# Shaping a minibinder against pepsin A

Pepsin A is a protein-digesting enzyme of the mammalian stomach, and the sequence used here may represent just one domain of it. The binding site ran along a target strand from L139 to Y143. Beside it lay a hydrophobic patch around F20, L112 and F126, a loop carrying Y114, and an acidic rim of D127, D131 and D138.

Target sequence: TEYFGTIGIGTPAQDFTVIFDTGSSNLWVPSIYCSSAACTNHNRFNPDKSSTYEATSETVSITYGTGSMTGILGYDTVQVGGIEDTNQIFGLSETEPSSFLYYSPFDGILGLAYPSISASGATPVFDNIWDQGLISQDLFSVYLSS

Starting 71-residue binder: MITIEFDDKNPKNPIVTIDDPDLEVTVLQAGQEYSESRGQWLHRAVLITKDKDGDAYLIVANAPKRITIPN

In silico complex, binder last:
Amino acid sequence: TEYFGTIGIGTPAQDFTVIFDTGSSNLWVPSIYCSSAACTNHNRFNPDKSSTYEATSETVSITYGTGSMTGILGYDTVQVGGIEDTNQIFGLSETEPSSFLYYSPFDGILGLAYPSISASGATPVFDNIWDQGLISQDLFSVYLSS
Amino acid sequence: MITIEFDDKNPKNPIVTIDDPDLEVTVLQAGQEYSESRGQWLHRAVLITKDKDGDAYLIVANAPKRITIPN
Repeated sequence: TEYFGTIGIGTPAQDFTVIFDTGSSNLWVPSIYCSSAACTNHNRFNPDKSSTYEATSETVSITYGTGSMTGILGYDTVQVGGIEDTNQIFGLSETEPSSFLYYSPFDGILGLAYPSISASGATPVFDNIWDQGLISQDLFSVYLSS
Repeated sequence: MITIEFDDKNPKNPIVTIDDPDLEVTVLQAGQEYSESRGQWLHRAVLITKDKDGDAYLIVANAPKRITIPN
């Protein structure tokens, strides 16, 4: 069973529906740099509209069992589970995620696995939240679409 | 209340105790990871909870040995 939730990226937040995936460790979403049918029928991140976006020169390529994506890495603020996750590195797609995305109800993927399997060594969302935690309880919850 | 207790010999197979008979809990992933920022090993659990009204939540939690998730 696939588990979906809504996150926000950027300032002001641009909303995305993501699948929460225990088999991968990267966050990626479609971006305005991707013009394929799979990307354009989904929400796409526009870094030019985010005041907190920080560009990098690093590219990323991720292969899943259902397809692949290529793109660039960037930093921005991610709103997830009521938490403001600052300085989160994520993938901005440039070539389409495969035909899998075209038929999918979600925009992107948020990986829940450990950092050791992260493409390009990018810090996973939960680990970045954890590293910024100033409280003794390290727990977050996200409401899931049914 | 959900309590997750880890056995150092079997960190991927914790003991889960659920005090709410109307709450369904599925453990998607459990184990331990080293936290560089805290300089210690933490037990991590990813679970789905579903209440009697059908509302579902993803919960991601870390704790040194035992995770207690309040209602």

Y3, F20, T22 and all residues numbered above 100 belong to the target; every other residue named is the binder's. Initially, the binder's fifth strand paired with the target through backbone hydrogen bonds from A56, L58, V60 and N62.

Each candidate was made from the template, the best design up to that point. All structures and binding effects here are model predictions, not experimental findings.

## The paired strand and the Y114 loop

The first candidate combined S37D, R38I and Y57P, and computed binding went down. No reliable pose emerged, so any explanation is tentative. S37 and R38 had bonded to the target's D131 and D138, acids that probably suited neither aspartate nor isoleucine. Proline also removed a ring that had rested on the target's Y143.

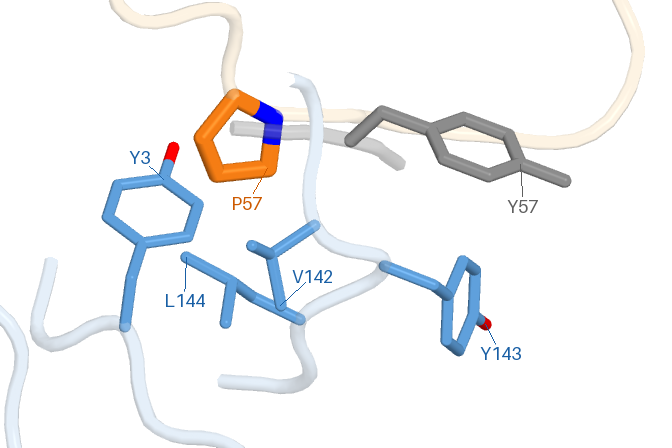
Y57P near target Y3, V142, Y143 and L144, with the old side chain gray, the new one orange and target residues blue. Dashes in these pictures mark polar contacts in a single prediction; the description keeps to bonds found in a majority of the models.

With Q32Y, A56E and I59N, predicted binding was stronger, and this candidate became the template. I59 had only grazed the target's strand, whereas N59 hydrogen-bonded to S141, a natural partner for an amide. Positions 32 and 56 kept similar contacts, while Q29 and V46 gained contacts with the target's T22. No single edit could be credited.

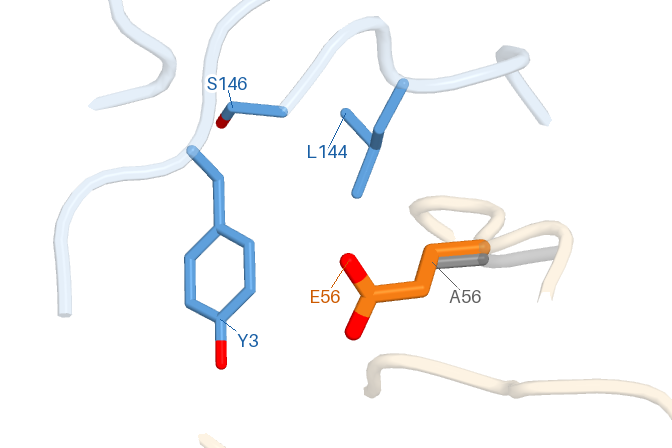
A56E beside target Y3, L144 and S146.

E33W alone raised computed binding and was carried forward. Glutamate had lain against the target's Y114, and tryptophan covered both Y114 and P115. Its broad aromatic face probably matched those rings better.

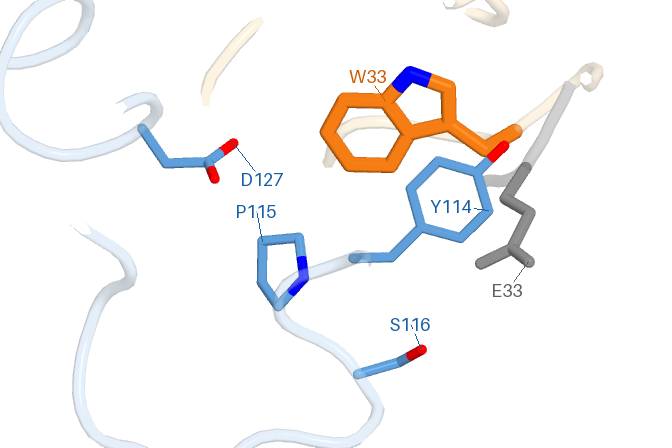
E33W with target Y114, P115, S116 and D127.

## The acidic rim and the hydrophobic patch

Next came R38F, which made predicted binding much weaker. Phenylalanine preserved contact with the target's W130 but gave up arginine's salt bridges to D127 and D138. Nonpolar contact apparently could not replace positive charge on this rim.

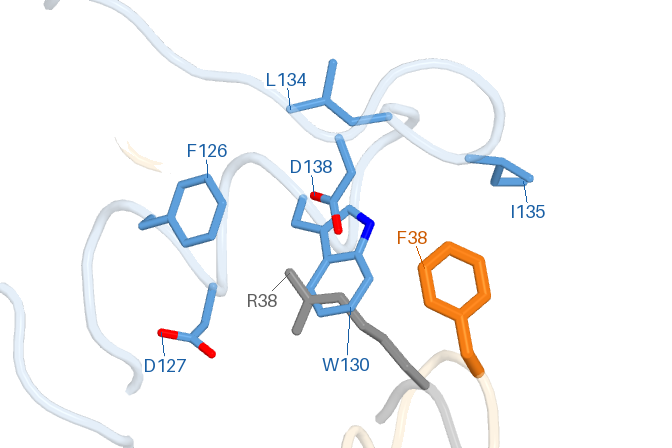
R38F among target F126, D127, W130, L134, I135 and D138.

Together, V46T, E56D and V60I sent computed binding sharply down. Polar T46 only brushed the target's T22, where valine had sat snugly, while D56 and I60 kept their positions' contacts. Elsewhere, bonds from Q29 to T22, R38 to D127 and N62 to D138 were lost, suggesting a wider loosening.

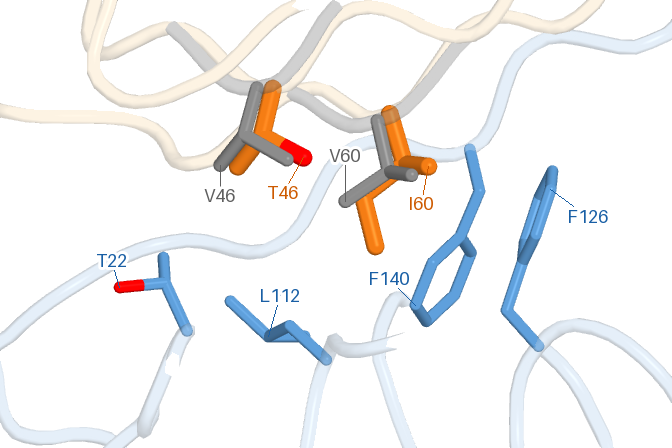
V60I and V46T with target T22, L112, F126 and F140.

A candidate carrying L28I, L58K and A61P had far weaker predicted binding. The pose shifted, moving residue 28 from the target's Y3 to T22 and residue 61 away from L139. L58 had nestled among the target's F20, L112 and L144, but lysine lay against L139 and lost the backbone bond to V142. Both the cost of burying a charge and proline's disruption of the strand were plausible causes.

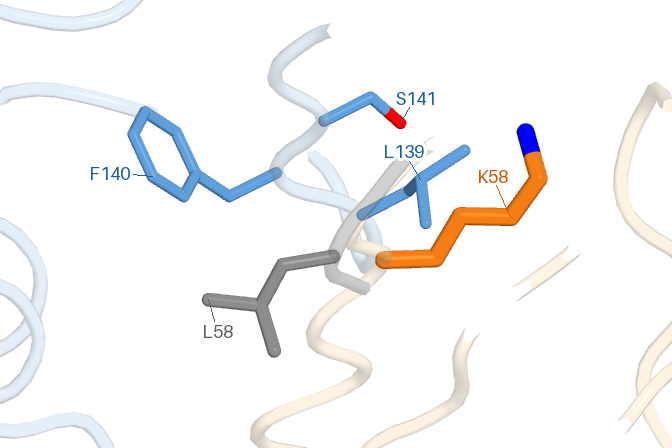
L58K near target L139, F140 and S141, with the old binder laid onto the new pose.

After Q29S, V46I and T68I, computed binding went up, and all three entered the template. I46 retained valine's contact with the target's T22 and also reached L112, possibly filling the patch better. S29 lost glutamine's hydrogen bond to T22, and I68 made no lasting target contact. New hydrogen bonds from Y32 to Y114 and from R44 to A113 may also have helped.

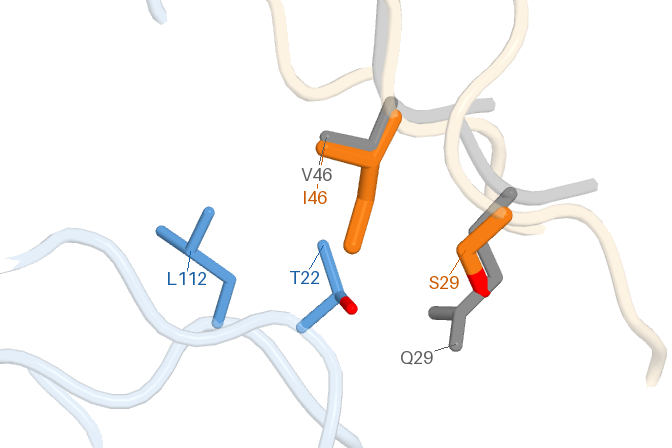
V46I and Q29S beside target T22 and L112.

The combination of L28F, V60I and P70G weakened predicted binding. F28 met the same target residues as leucine, and G70 gave up only faint contacts. I60 lost valine's side-chain contact with the target's F140, hinting that extra bulk fitted poorly there.

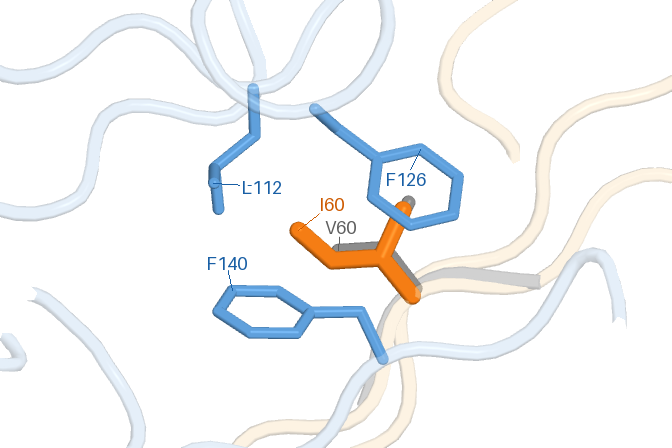
V60I with target L112, F126 and F140.

## The strand end at L144

When Y32W, E56D and I69L were tried, computed binding fell steeply. Each new residue kept its predecessor's contacts, with the target's Y114, L144 and L139 respectively. Y57 slipped off the target's V142, but the contacts did not explain so large a drop.

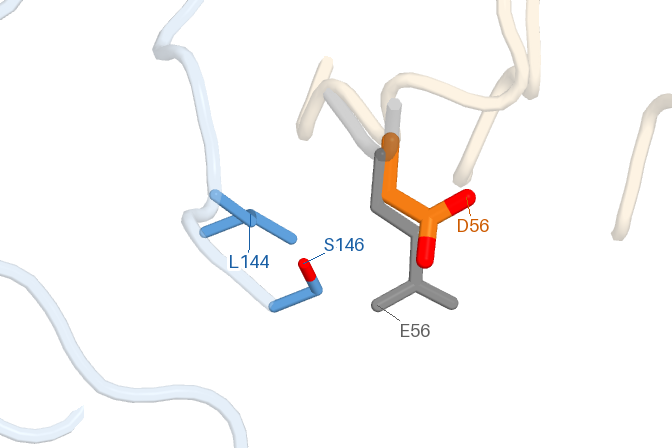
E56D beside target L144 and S146.

R38V, E56W and V60I left predicted binding much weaker. W56 maintained the pairing with the target's L144. However, V38 could not form the salt bridge to D138, and the side chain of I60 lost L112 and F140, so both the rim and the patch may have suffered.

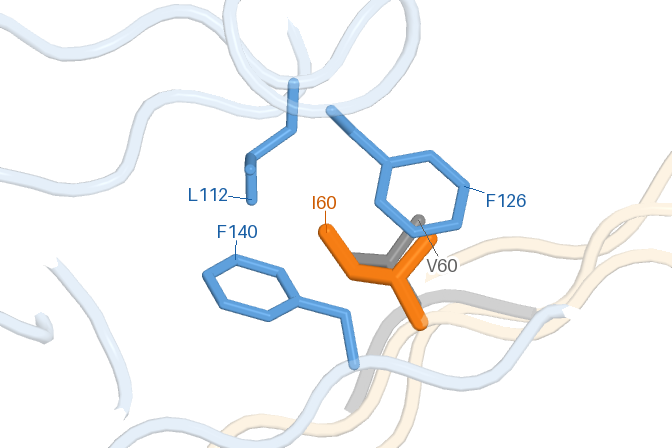
V60I near target L112, F126 and F140.

On its own, E56Q left computed binding about the same, and the template kept glutamate. Glutamine held the backbone bond to the target's L144 and traded side-chain contact there for hydrogen bonds to S145. Negative charge at 56 therefore seemed dispensable.

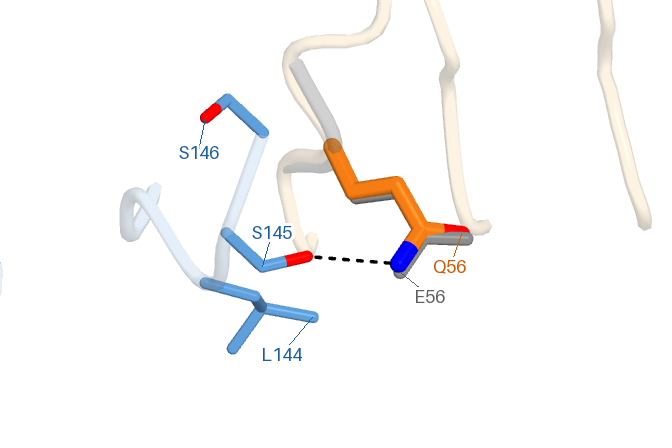
E56Q with target L144, S145 and S146.

## Side chains across the binder's sheet

For R44E, Y57F and N59A, predicted binding was weaker. R44 had bridged to the target's D127, bonded to the backbone of L112 and A113, and leaned on Y114 and F126. Glutamate kept only Y114 and was probably repelled by D127. A59 also lost the S141 hydrogen bond, while F57 preserved tyrosine's contacts.

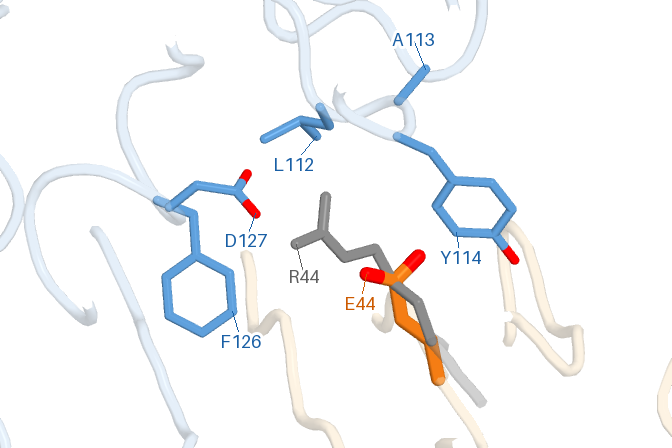
R44E among target L112, A113, Y114, F126 and D127.

G31T, S37N and L58F brought computed binding down. T31 settled against the target's Y114, N37 kept the D131 bond, and F58 added side-chain contacts with F140 and V142. Yet S29, Y32 and R44 lost contacts with T22 or Y114, perhaps because the larger residues nudged the sheet.

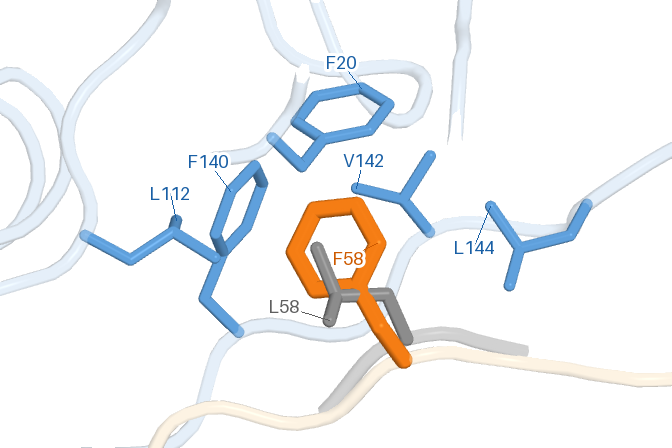
L58F among target F20, L112, F140, V142 and L144.

With S37N, E56P and N62S, computed binding dropped a long way. N37 and P56 retained the earlier contacts, but S62 lost asparagine's side-chain hold on the target's D138 and touched W130 instead. R38 switched from D138 to D131, and R44 lost its bonds to L112 and A113. Disturbing this polar network may have been costly.

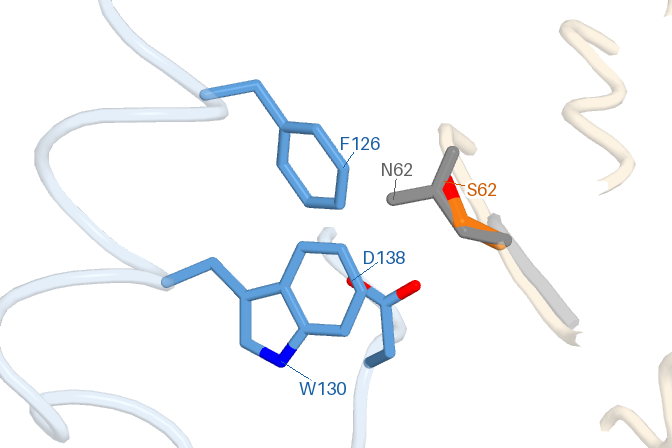
N62S near target F126, W130 and D138.

The single edit N59H made little difference to predicted binding and was not kept. Histidine hydrogen-bonded to the target's S141 as asparagine had, suggesting that either polar side chain could serve, although some contacts elsewhere were lost.

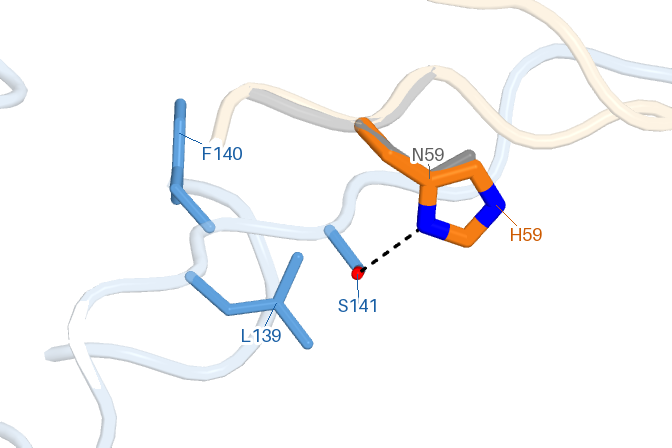
N59H beside target L139, F140 and S141.

A candidate with R38M, Y57D and L58M was predicted to bind far more weakly. M58 still occupied the hydrophobic patch, but M38 let go of the target's W130 and D138, and D57 merely skimmed V142 and Y143. Removing a positive charge and adding a negative one probably also suited this acidic target poorly.

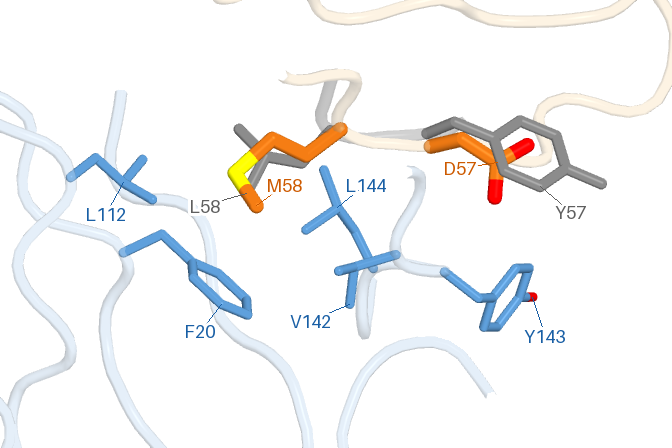
L58M and Y57D with target F20, L112, V142, Y143 and L144.

Under G31E, W33Y and E56R, computed binding held roughly level, so the template stayed. E31 reached the target's Y114, Y33 covered Y114 and P115 as tryptophan had, and R56 bonded to S145. Contacts lost by S29, Y32 and V60 may have offset any gains.

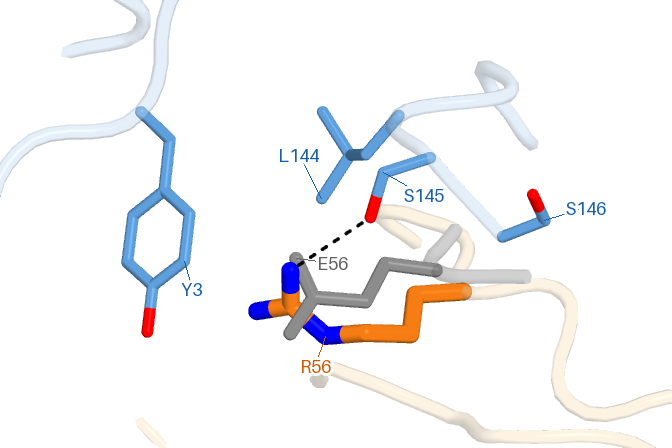
E56R near target Y3, L144, S145 and S146.

E56P, V60F and A61S greatly weakened predicted binding. All three positions kept their target partners, and S61 added a hydrogen bond to the backbone of D138. The losses came at S29, Y32 and R44, possibly because a bulky ring or rigid proline altered how the sheet sat.

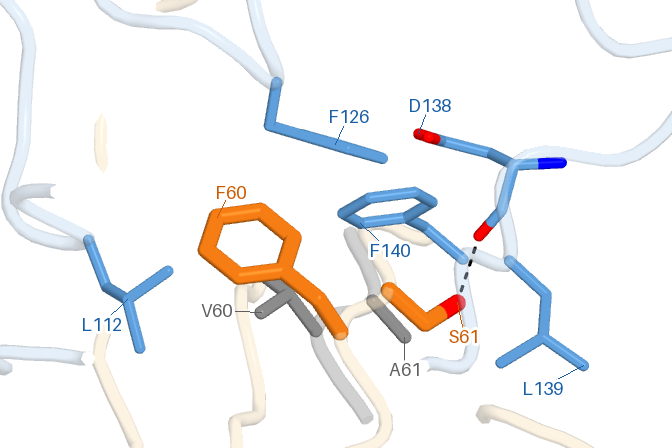
V60F and A61S with target L112, F126, D138, L139 and F140.

## The whole interface

The best design was the seventh candidate, which carried Q29S, Q32Y, E33W, V46I, A56E, I59N and T68I. Its predicted binding was far stronger than the starting binder's, and its interface was modelled with confidence.

Final sequence: MITIEFDDKNPKNPIVTIDDPDLEVTVLSAGYWYSESRGQWLHRAILITKDKDGDEYLNVANAPKRIIIPN

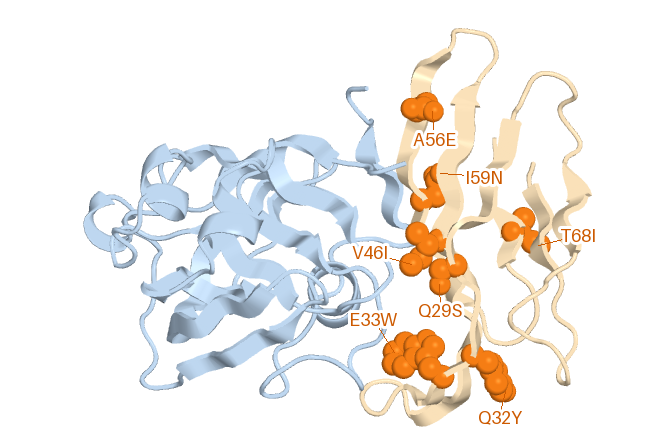
The final complex, with the target pale blue, the binder pale orange and side chains that differ from the start as orange spheres.

The predictions favored a binder strand paired with the target's backbone from D138 to L144, with moderately sized hydrophobic residues (I46, L58 and V60) around the target's L112. They also favored R38 and R44 facing the acidic rim, and an aromatic ring at 33 over the target's Y114 and P115. Single edits supported the choices at 33 and 38, while the others rested on contacts and combined edits.

Along the binder's strand, the favored pattern was a ring at 57, a hydrogen-bonding residue at 59 and asparagine at 62. Position 56 accepted long polar side chains regardless of charge. The predictions argued against removing either arginine, enlarging V60, or placing lysine or phenylalanine at 58, aspartate at 56 or 57, or proline in the paired strand, although among these only the loss of R38 was tested alone.